Biochemist: The target is Trm112, a small partner subunit of several methyltransferases. Where is the antibody Fv meant to sit?

Structural biologist: Along an acidic strand and neighbouring loops, beside a hydrophobic patch. Nothing here is measured in a lab: structures are computed, and each effect is judged from the predicted interface.

Biochemist: The target sequence is: MKLVTANFLTCAVKGCKTSSASFPLHFQDAELELEELDFQPEFIRNIIPRVDWDGLRVTANELGFSNLPEKKPEGEALNDEQTLKDLHRLLLETHVIEGKLVCGNCGHEYLIKEGIANFLLPSHLGLGLPDRIYIVAC

The starting heavy (HC) and light (LC) chains are: VH: EVQLLESGGGLVQPGGSLRLSCAASGFTLSNRSMTWVRQAPGKGLEWVSSISGRSGSTYYADSVKGRFTISRDNSKNTLYLQMNSLRAEDTAVYYCAKIGRTFGSKKSSTLWGRGTLVTVSS VL: DIQMTQSPSSLSASVGDRVTITCRASQSISGWLNWYQQKPGKAPKLLIYAASRLQSGVPSRFSGSGSGTDFTLTISSLQPEDFATYYCQQIETKPFTFGQGTKLEIK

The two are predicted to dock like this:
């Protein structure tokens, strides 16, 4: 599961959709894999406006990444090649292949096996958050 | 139980070829970077080759580029190292390893095999 | 490639001594460093991962510290079973290179 995908996930339990503690989901027992990709600066420029930056900072810190600025890069900051490369590494090249996602509100655990979070099956897709996308397991 | 088991080592003449196998059990090789590491007698650990998990991108030490080929067969859950044009300096114990990053856990996912000896001698 | 330099290359010490081994990376690896112990005829044994995390089943006398380019493995009170060769390895980026090793011998 790409790290960017986690930024678009929230707890699927009905009572959690009204709680601020239902996002971000928190990684535990994570095994990370880095998969190098050709640099995609335009993809990063296009996705960053849709990212919840505060949530990404929490997730990145939990996974041992500490280089994120306090403010979301905007405007001219999105032209800085090093900023784009750092975000590319974090969002697109960082995969969680084993572990679990834990809701901060209800404590429900979503297992990640072989890079796929269990609650993301197409038959179980919830459409309750207009500014979030429930991601189908790849 | 998770394990890596190397096989295919032996005695070979200079210029010869050998294929090493590494059978994984208890986990799937797909989606994971796999690595060959060697250690010549009385010497340190030397990275030889890696294959990326999902992309299958391959990486080689300069000393083996053009002679060695890393590959895997996901249906057999087995990693391979094809070694061609072998030289005396390729004599080593060859280890198969899964070397990964772990966070938020009390146990790393890093795993090493027992090694297999390759001797290149006339 | 990221070069890893260990110091010292060899060390003589007595049981009960505090031992420090250092590892320096040629560029930042954040905290993505493993420490291994290796005894003759055996595969490397993971001691420390993520620079400072103790692997399950490893005695608490082993500890790791550091971030960026400078890292340290410490044995707080050396035991007879700790005489071995120690390696650092960076896992920030491929190739995952090793230090040259530190041989720890009984004095």
């Amino acid at each position: 599961m790409k790290l960017v995908t986690a930024n678009f996930l929230t707890c699927a339990v009905k009572g959690c959709k009204t709680s601020s503690a239902s996002f971000p989901l928190h990684f535990q027992d994570a095994e990370l894999e880095l998969e190098e990709l050709d640099f995609q600066p335009e993809f990063i420029r296009n996705i960053i406006p849709r990212v919840d930056w505060d949530g990404l900072r929490v997730t990145a810190n939990e996974l041992g990444f500490s280089n994120l600025p306090e403010k979301k890069p905007e405007g001219e900051a999105l032209n800085d090649e090093q900023t784009l490369k750092d975000l590319h590494r974090l969002l697109l090249e960082t995969h969680v292949i084993e572990g679990k996602l834990v809701c901060g509100n209800c404590g429900h655990e979503y297992l990640i096996k072989e890079g796929i979070a269990n609650f993301l099956l197409p038959s179980h897709l919830g459409l309750g958050l207009p500014d979030r996308i429930y991601i189908v397991a790849c | 139980e998770v394990q890596l088991l190397e096989s295919g080592g032996g005695l070979v003449q200079p210029g010869g070829s050998l294929r090493l196998s590494c059978a994984a059990s208890g986990f799937t090789l797909s989606n994971r970077s796999m690595t060959w590491v060697r250690q010549a007698p009385g010497k340190g650990l030397e990275w030889v080759s890696s294959i990326s998990g999902r992309s299958g991108s391959t990486y080689y030490a300069d000393s083996v580029k053009g002679r060695f080929t890393i590959s895997r067969d996901n249906s057999k859950n087995t990693l391979y190292l094809q070694m061609n044009s072998l030289r005396a300096e390729d004599t080593a114990v060859y280890y198969c390893a899964k070397i990964g990053r772990t966070f938020g856990s009390k146990k790393s996912s890093t795993l090493w095999g027992r090694g297999t000896l390759v001797t290149v001698s006339s | 490639d990221i070069q890893m330099t260990q110091s010292p290359s060899s060390l003589s010490a007595s049981v009960g001594d505090r031992v420090t081994i250092t590892c320096r990376a040629s560029q930042s690896i954040s905290g993505w460093l493993n420490w291994y112990q290796q005894k003759p005829g055996k595969a490397p044994k993971l001691l420390i991962y993520a620079a400072s995390r103790l692997q399950s089943g490893v005695p608490s006398r082993f500890s790791g510290s550091g971030s960026g380019t400078d890292f340290t493995l410490t044995i707080s009170s050396l035991q007879p079973e700790d005489f071995a060769t120690y390696y650092c390895q960076q896992i920030e980026t491929k190739p995952f290179t090793f230090g040259q090793g530190t041989k720890l011998e009984i004095k």

Numbering is sequential along each chain, and residues without HC or LC belong to the target. Each variant faces the parent sequence, the best so far.

HC Arg101 packs against Leu32 and Leu34, HC Phe103 against Glu62, Leu63 and Gly64. Is binding lost with isoleucine in place of Arg101 and methionine in place of Phe103?

Structural biologist: No, it's predicted to be preserved. Isoleucine keeps both leucine contacts, methionine touches Ala30 and Leu63, and both retain their backbone hydrogen bonds. Nonpolar substitutes seem adequate, but the parent stays.

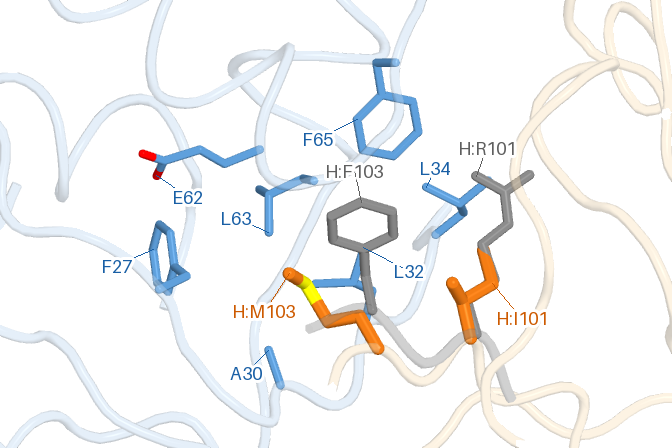
Isoleucine in place of HC Arg101 and methionine in place of HC Phe103 near Leu32, Leu34 and Leu63, with old side chains gray, new ones orange and the target blue. Throughout, dashed lines are the polar contacts of just the one model drawn; a bond that most other predictions lack is treated as absent in the text.

Biochemist: HC Ser52 grazes Glu35 and Glu36. Would glycine in its place disrupt binding?

Structural biologist: No, modelled binding looks undisturbed. Glycine still brushes Glu35, so the hydroxyl probably contributes little in this parent.

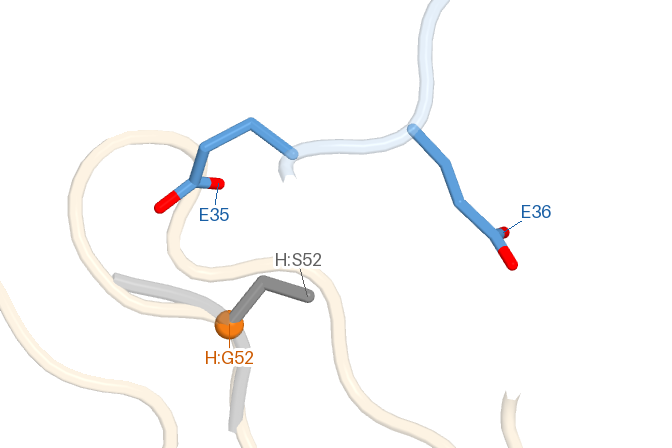
Glycine in place of HC Ser52, beside Glu35 and Glu36.

Biochemist: HC Gly53 hydrogen-bonds to Glu35 through its backbone. Would ordering lysine in its place, with threonine in place of HC Phe103, give me a better binder?

Structural biologist: No, a worse one, by prediction. Lysine gains a salt bridge to Glu35, but threonine loses Glu62 and Gly64, and nearby contacts with Asp29 disappear. Lost packing may outweigh the added charge pair, though either mutation could be responsible.

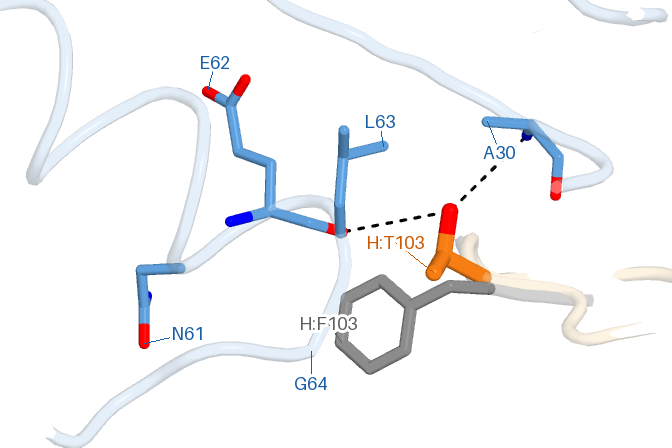
Threonine in place of HC Phe103, near Ala30, Glu62, Leu63 and Gly64.

Biochemist: HC Asn31 hydrogen-bonds to Glu114's backbone, and LC Glu92 forms a salt bridge with Arg89. Are histidine in place of Asn31 and glutamine in place of Glu92 bad news?

Structural biologist: Neither good nor bad, computationally. Histidine rests against Glu114, while glutamine only skims Leu34 and Arg89. Neither original bond appears essential.

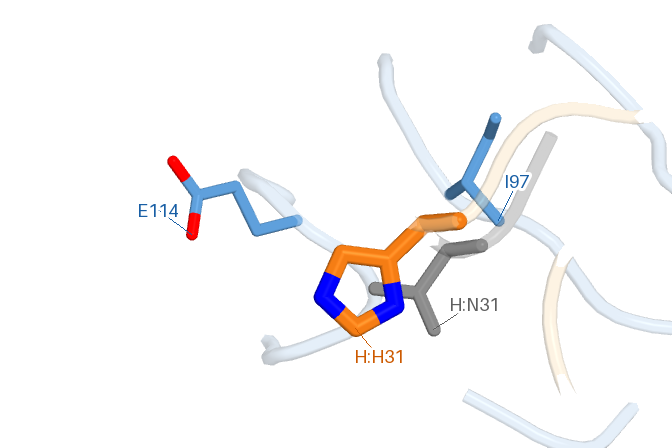
Histidine in place of HC Asn31, near Ile97 and Glu114.

Biochemist: Does arginine in place of HC Ser52, that light contact with Glu35 and Glu36, strengthen the hold?

Structural biologist: No, predicted binding gets weaker, despite a salt bridge to Glu36 and a hydrogen bond to Leu34's backbone. The contacts don't explain this; perhaps burying a large charged side chain costs more than it returns.

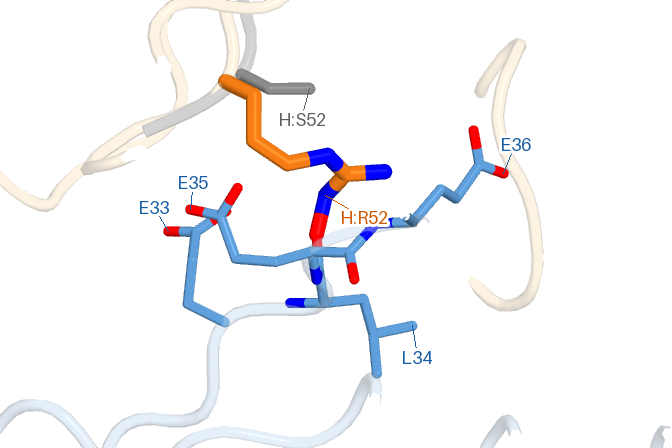
Arginine in place of HC Ser52, along Glu33, Leu34, Glu35 and Glu36.

Biochemist: LC Trp32 just reaches Leu32 and Leu63, and HC Phe103 also lies on Leu63. Valine in place of Trp32, arginine in place of Phe103: keep or toss?

Structural biologist: Toss; modelled binding worsens. Valine makes no lasting contact, and arginine loses the backbone bond to Ala30 and hardly meets the patch. Removing both rings probably leaves hydrophobic surface uncovered.

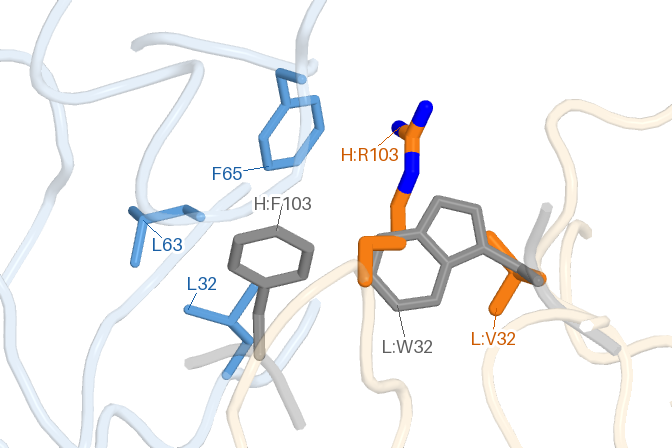
Arginine in place of HC Phe103 and valine in place of LC Trp32 near Leu32, Leu63 and Phe65, with the old binder overlaid on the new pose.

Biochemist: HC Thr102 brushes Ala30. Is binding lost with phenylalanine in its place?

Structural biologist: No, it's expected to hold. The ring lies against Glu31 while HC Ser109 loses that contact, apparently an even trade.

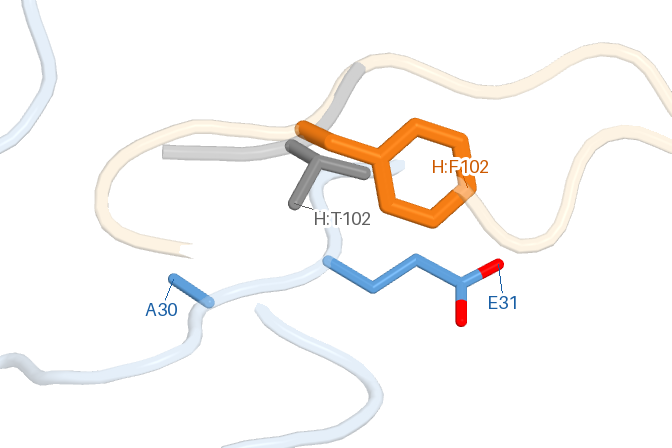
Phenylalanine in place of HC Thr102, beside Ala30 and Glu31.

Biochemist: LC Lys94 forms a salt bridge with Glu36, and LC Trp32 only skirts the leucines. Would proline in place of Lys94 and phenylalanine in place of Trp32 disrupt binding?

Structural biologist: No, they enhance predicted binding, and both enter the parent sequence. Phenylalanine packs against Leu32, Leu34 and Phe65, proline has no stable contact, and HC Ser52 now hydrogen-bonds to Glu35. The smaller ring may fit better, though proline could help by stiffening its loop.

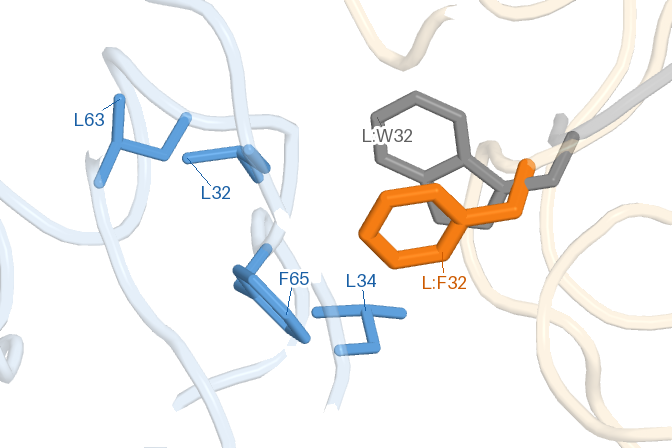
Phenylalanine in place of LC Trp32, among Leu32, Leu34, Leu63 and Phe65.

Biochemist: HC Tyr59 now grazes Glu36, and HC Phe103 covers Leu32, Leu63 and Gly64. Would phenylalanine in place of Tyr59 and aspartate in place of Phe103 give a better binder?

Structural biologist: No, a far worse one in the prediction. Phenylalanine still grazes Glu36, but aspartate makes no steady contact and the pose shifts. A carboxylate on a hydrophobic patch flanked by acids is the likelier culprit.

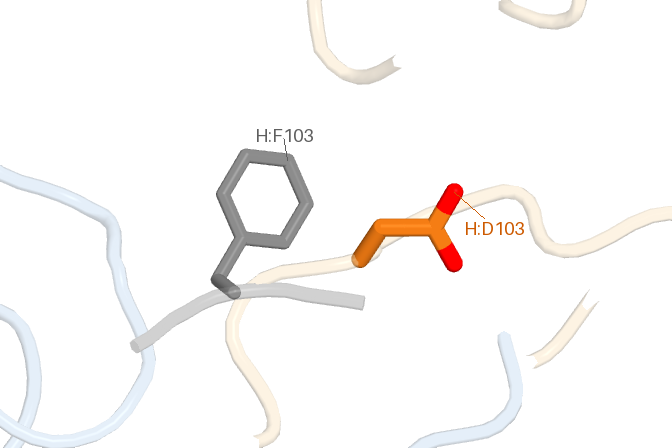
Aspartate in place of HC Phe103, with the old binder overlaid on the new pose and no target residue close enough to draw.

Biochemist: LC Ser30 lightly touches Gly64 and Phe65. Is asparagine in its place bad news?

Structural biologist: No, the prediction is good news, and it joins the parent sequence. Asparagine packs against Phe65, probably because its longer side chain reaches the ring better.

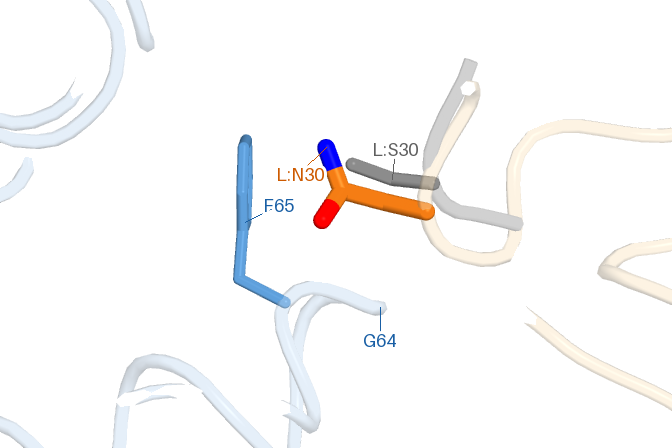
Asparagine in place of LC Ser30, near Gly64 and Phe65.

Biochemist: LC Asn30 rests on Phe65, HC Phe103 on Leu32, Glu62, Leu63 and Gly64. Do serine in place of Asn30 and tyrosine in place of Phe103 strengthen the hold?

Structural biologist: No, computed binding gets much weaker. Serine gives up the packing on Phe65, undoing the previous gain. Tyrosine keeps its backbone bonds but loses Glu62; its hydroxyl may fit poorly, though its share is uncertain.

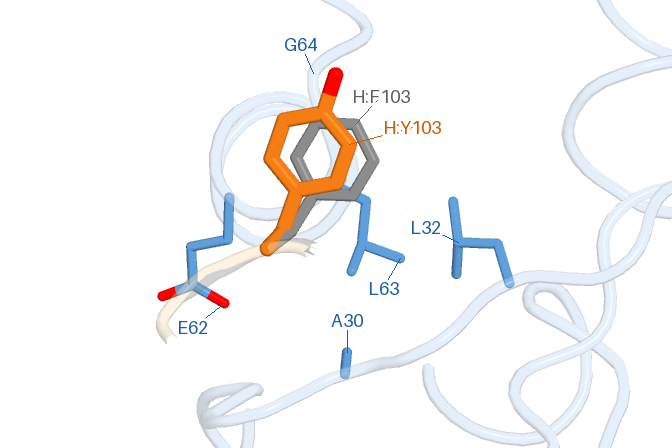
Tyrosine in place of HC Phe103, near Leu32, Glu62, Leu63 and Gly64.

Biochemist: HC Gly104 pairs backbones with Asp29, and LC Glu92 has its salt bridge to Arg89. Asparagine in place of Gly104, phenylalanine in place of Glu92: keep or toss?

Structural biologist: Keep both; predicted binding improves. Asparagine retains the pairing and adds a hydrogen bond to Phe27's backbone. Phenylalanine packs against Leu34, Phe65 and Arg89, plausibly covering more of the patch. Either mutation could supply the gain.

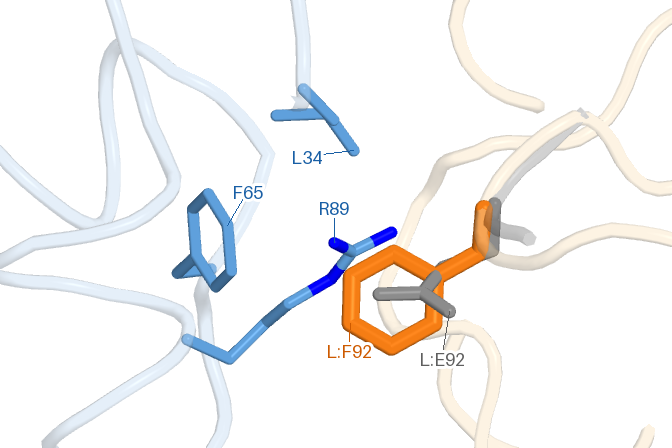
Phenylalanine in place of LC Glu92, against Leu34, Phe65 and Arg89.

Biochemist: HC Ser33 hydrogen-bonds to Glu33, and HC Tyr59 leans on Glu36. Is binding lost with asparagine in place of Ser33 and tryptophan in place of Tyr59?

Structural biologist: No, modelled binding is preserved, and the parent stands. Asparagine scarcely reaches Glu33 and tryptophan loses contact, but HC Ser52 and HC Arg54 pick up Glu33, perhaps compensating.

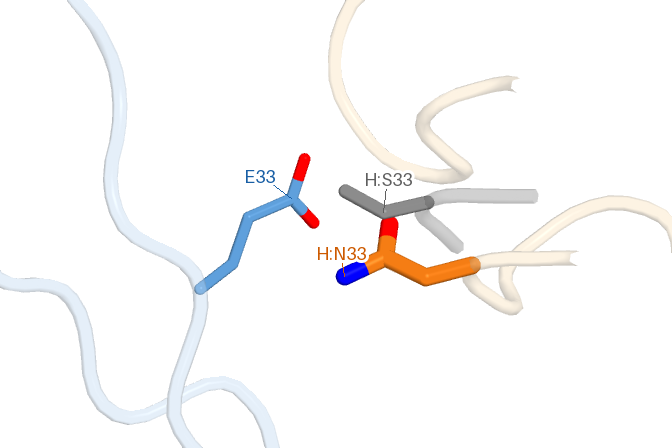
Asparagine in place of HC Ser33, beside Glu33.

Biochemist: HC Ser52 hydrogen-bonds to Glu35, and HC Arg101 covers Leu32 and Leu34. Would arginine in place of Ser52 and aspartate in place of Arg101 disrupt binding?

Structural biologist: Yes, severely, in the prediction. Arginine, already unfavorable alone, pairs with Glu36 but sits near the like-charged Arg89. Aspartate keeps a backbone bond to Leu32 yet packs on neither leucine, and probably suits this acidic strand poorly.

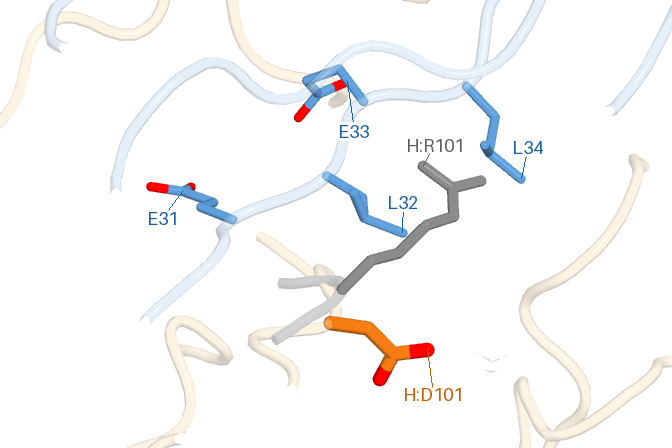
Aspartate in place of HC Arg101, along Glu31, Leu32, Glu33 and Leu34.

Biochemist: Which design is best overall?

Structural biologist: The one carrying HC Asn104 and LC Asn30, Phe32, Phe92 and Pro94, predicted with a confident interface to bind far better than the start: VH: EVQLLESGGGLVQPGGSLRLSCAASGFTLSNRSMTWVRQAPGKGLEWVSSISGRSGSTYYADSVKGRFTISRDNSKNTLYLQMNSLRAEDTAVYYCAKIGRTFNSKKSSTLWGRGTLVTVSS VL: DIQMTQSPSSLSASVGDRVTITCRASQSINGFLNWYQQKPGKAPKLLIYAASRLQSGVPSRFSGSGSGTDFTLTISSLQPEDFATYYCQQIFTPPFTFGQGTKLEIK

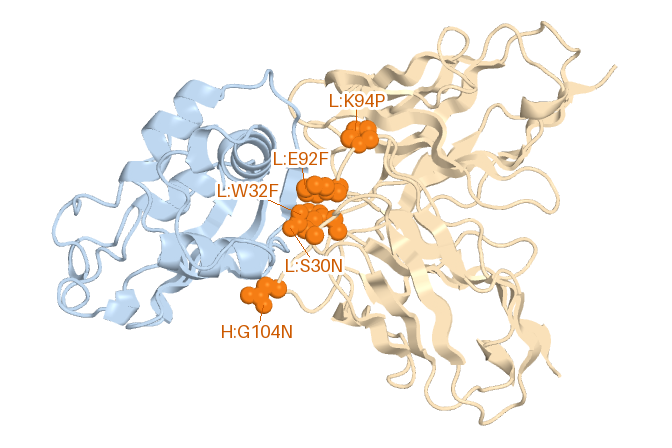
The final complex, target pale blue and binder pale orange, with side chains that differ from the start as orange spheres.

Biochemist: What does this target want from a binder?

Structural biologist: The predictions favor covering Leu32, Leu34, Leu63 and Phe65, with phenylalanine at LC 32, LC 92 and HC 103, asparagine at LC 30, and a side chain offering nonpolar surface at HC 101. Backbone bonds from HC 101, 103 and 104 anchor the stretch from Asp29 to Leu32. HC Ser33, Ser52 and Ser55 hydrogen-bond to Glu33 and Glu35, with some room for substitution, while HC Arg32 pairs with Glu98.

They disfavor arginine at HC 52 and, judging only from paired mutations, aspartate at HC 101 and polar or charged residues at HC 103. Despite the target's acidity, packing appears to matter more than extra salt bridges.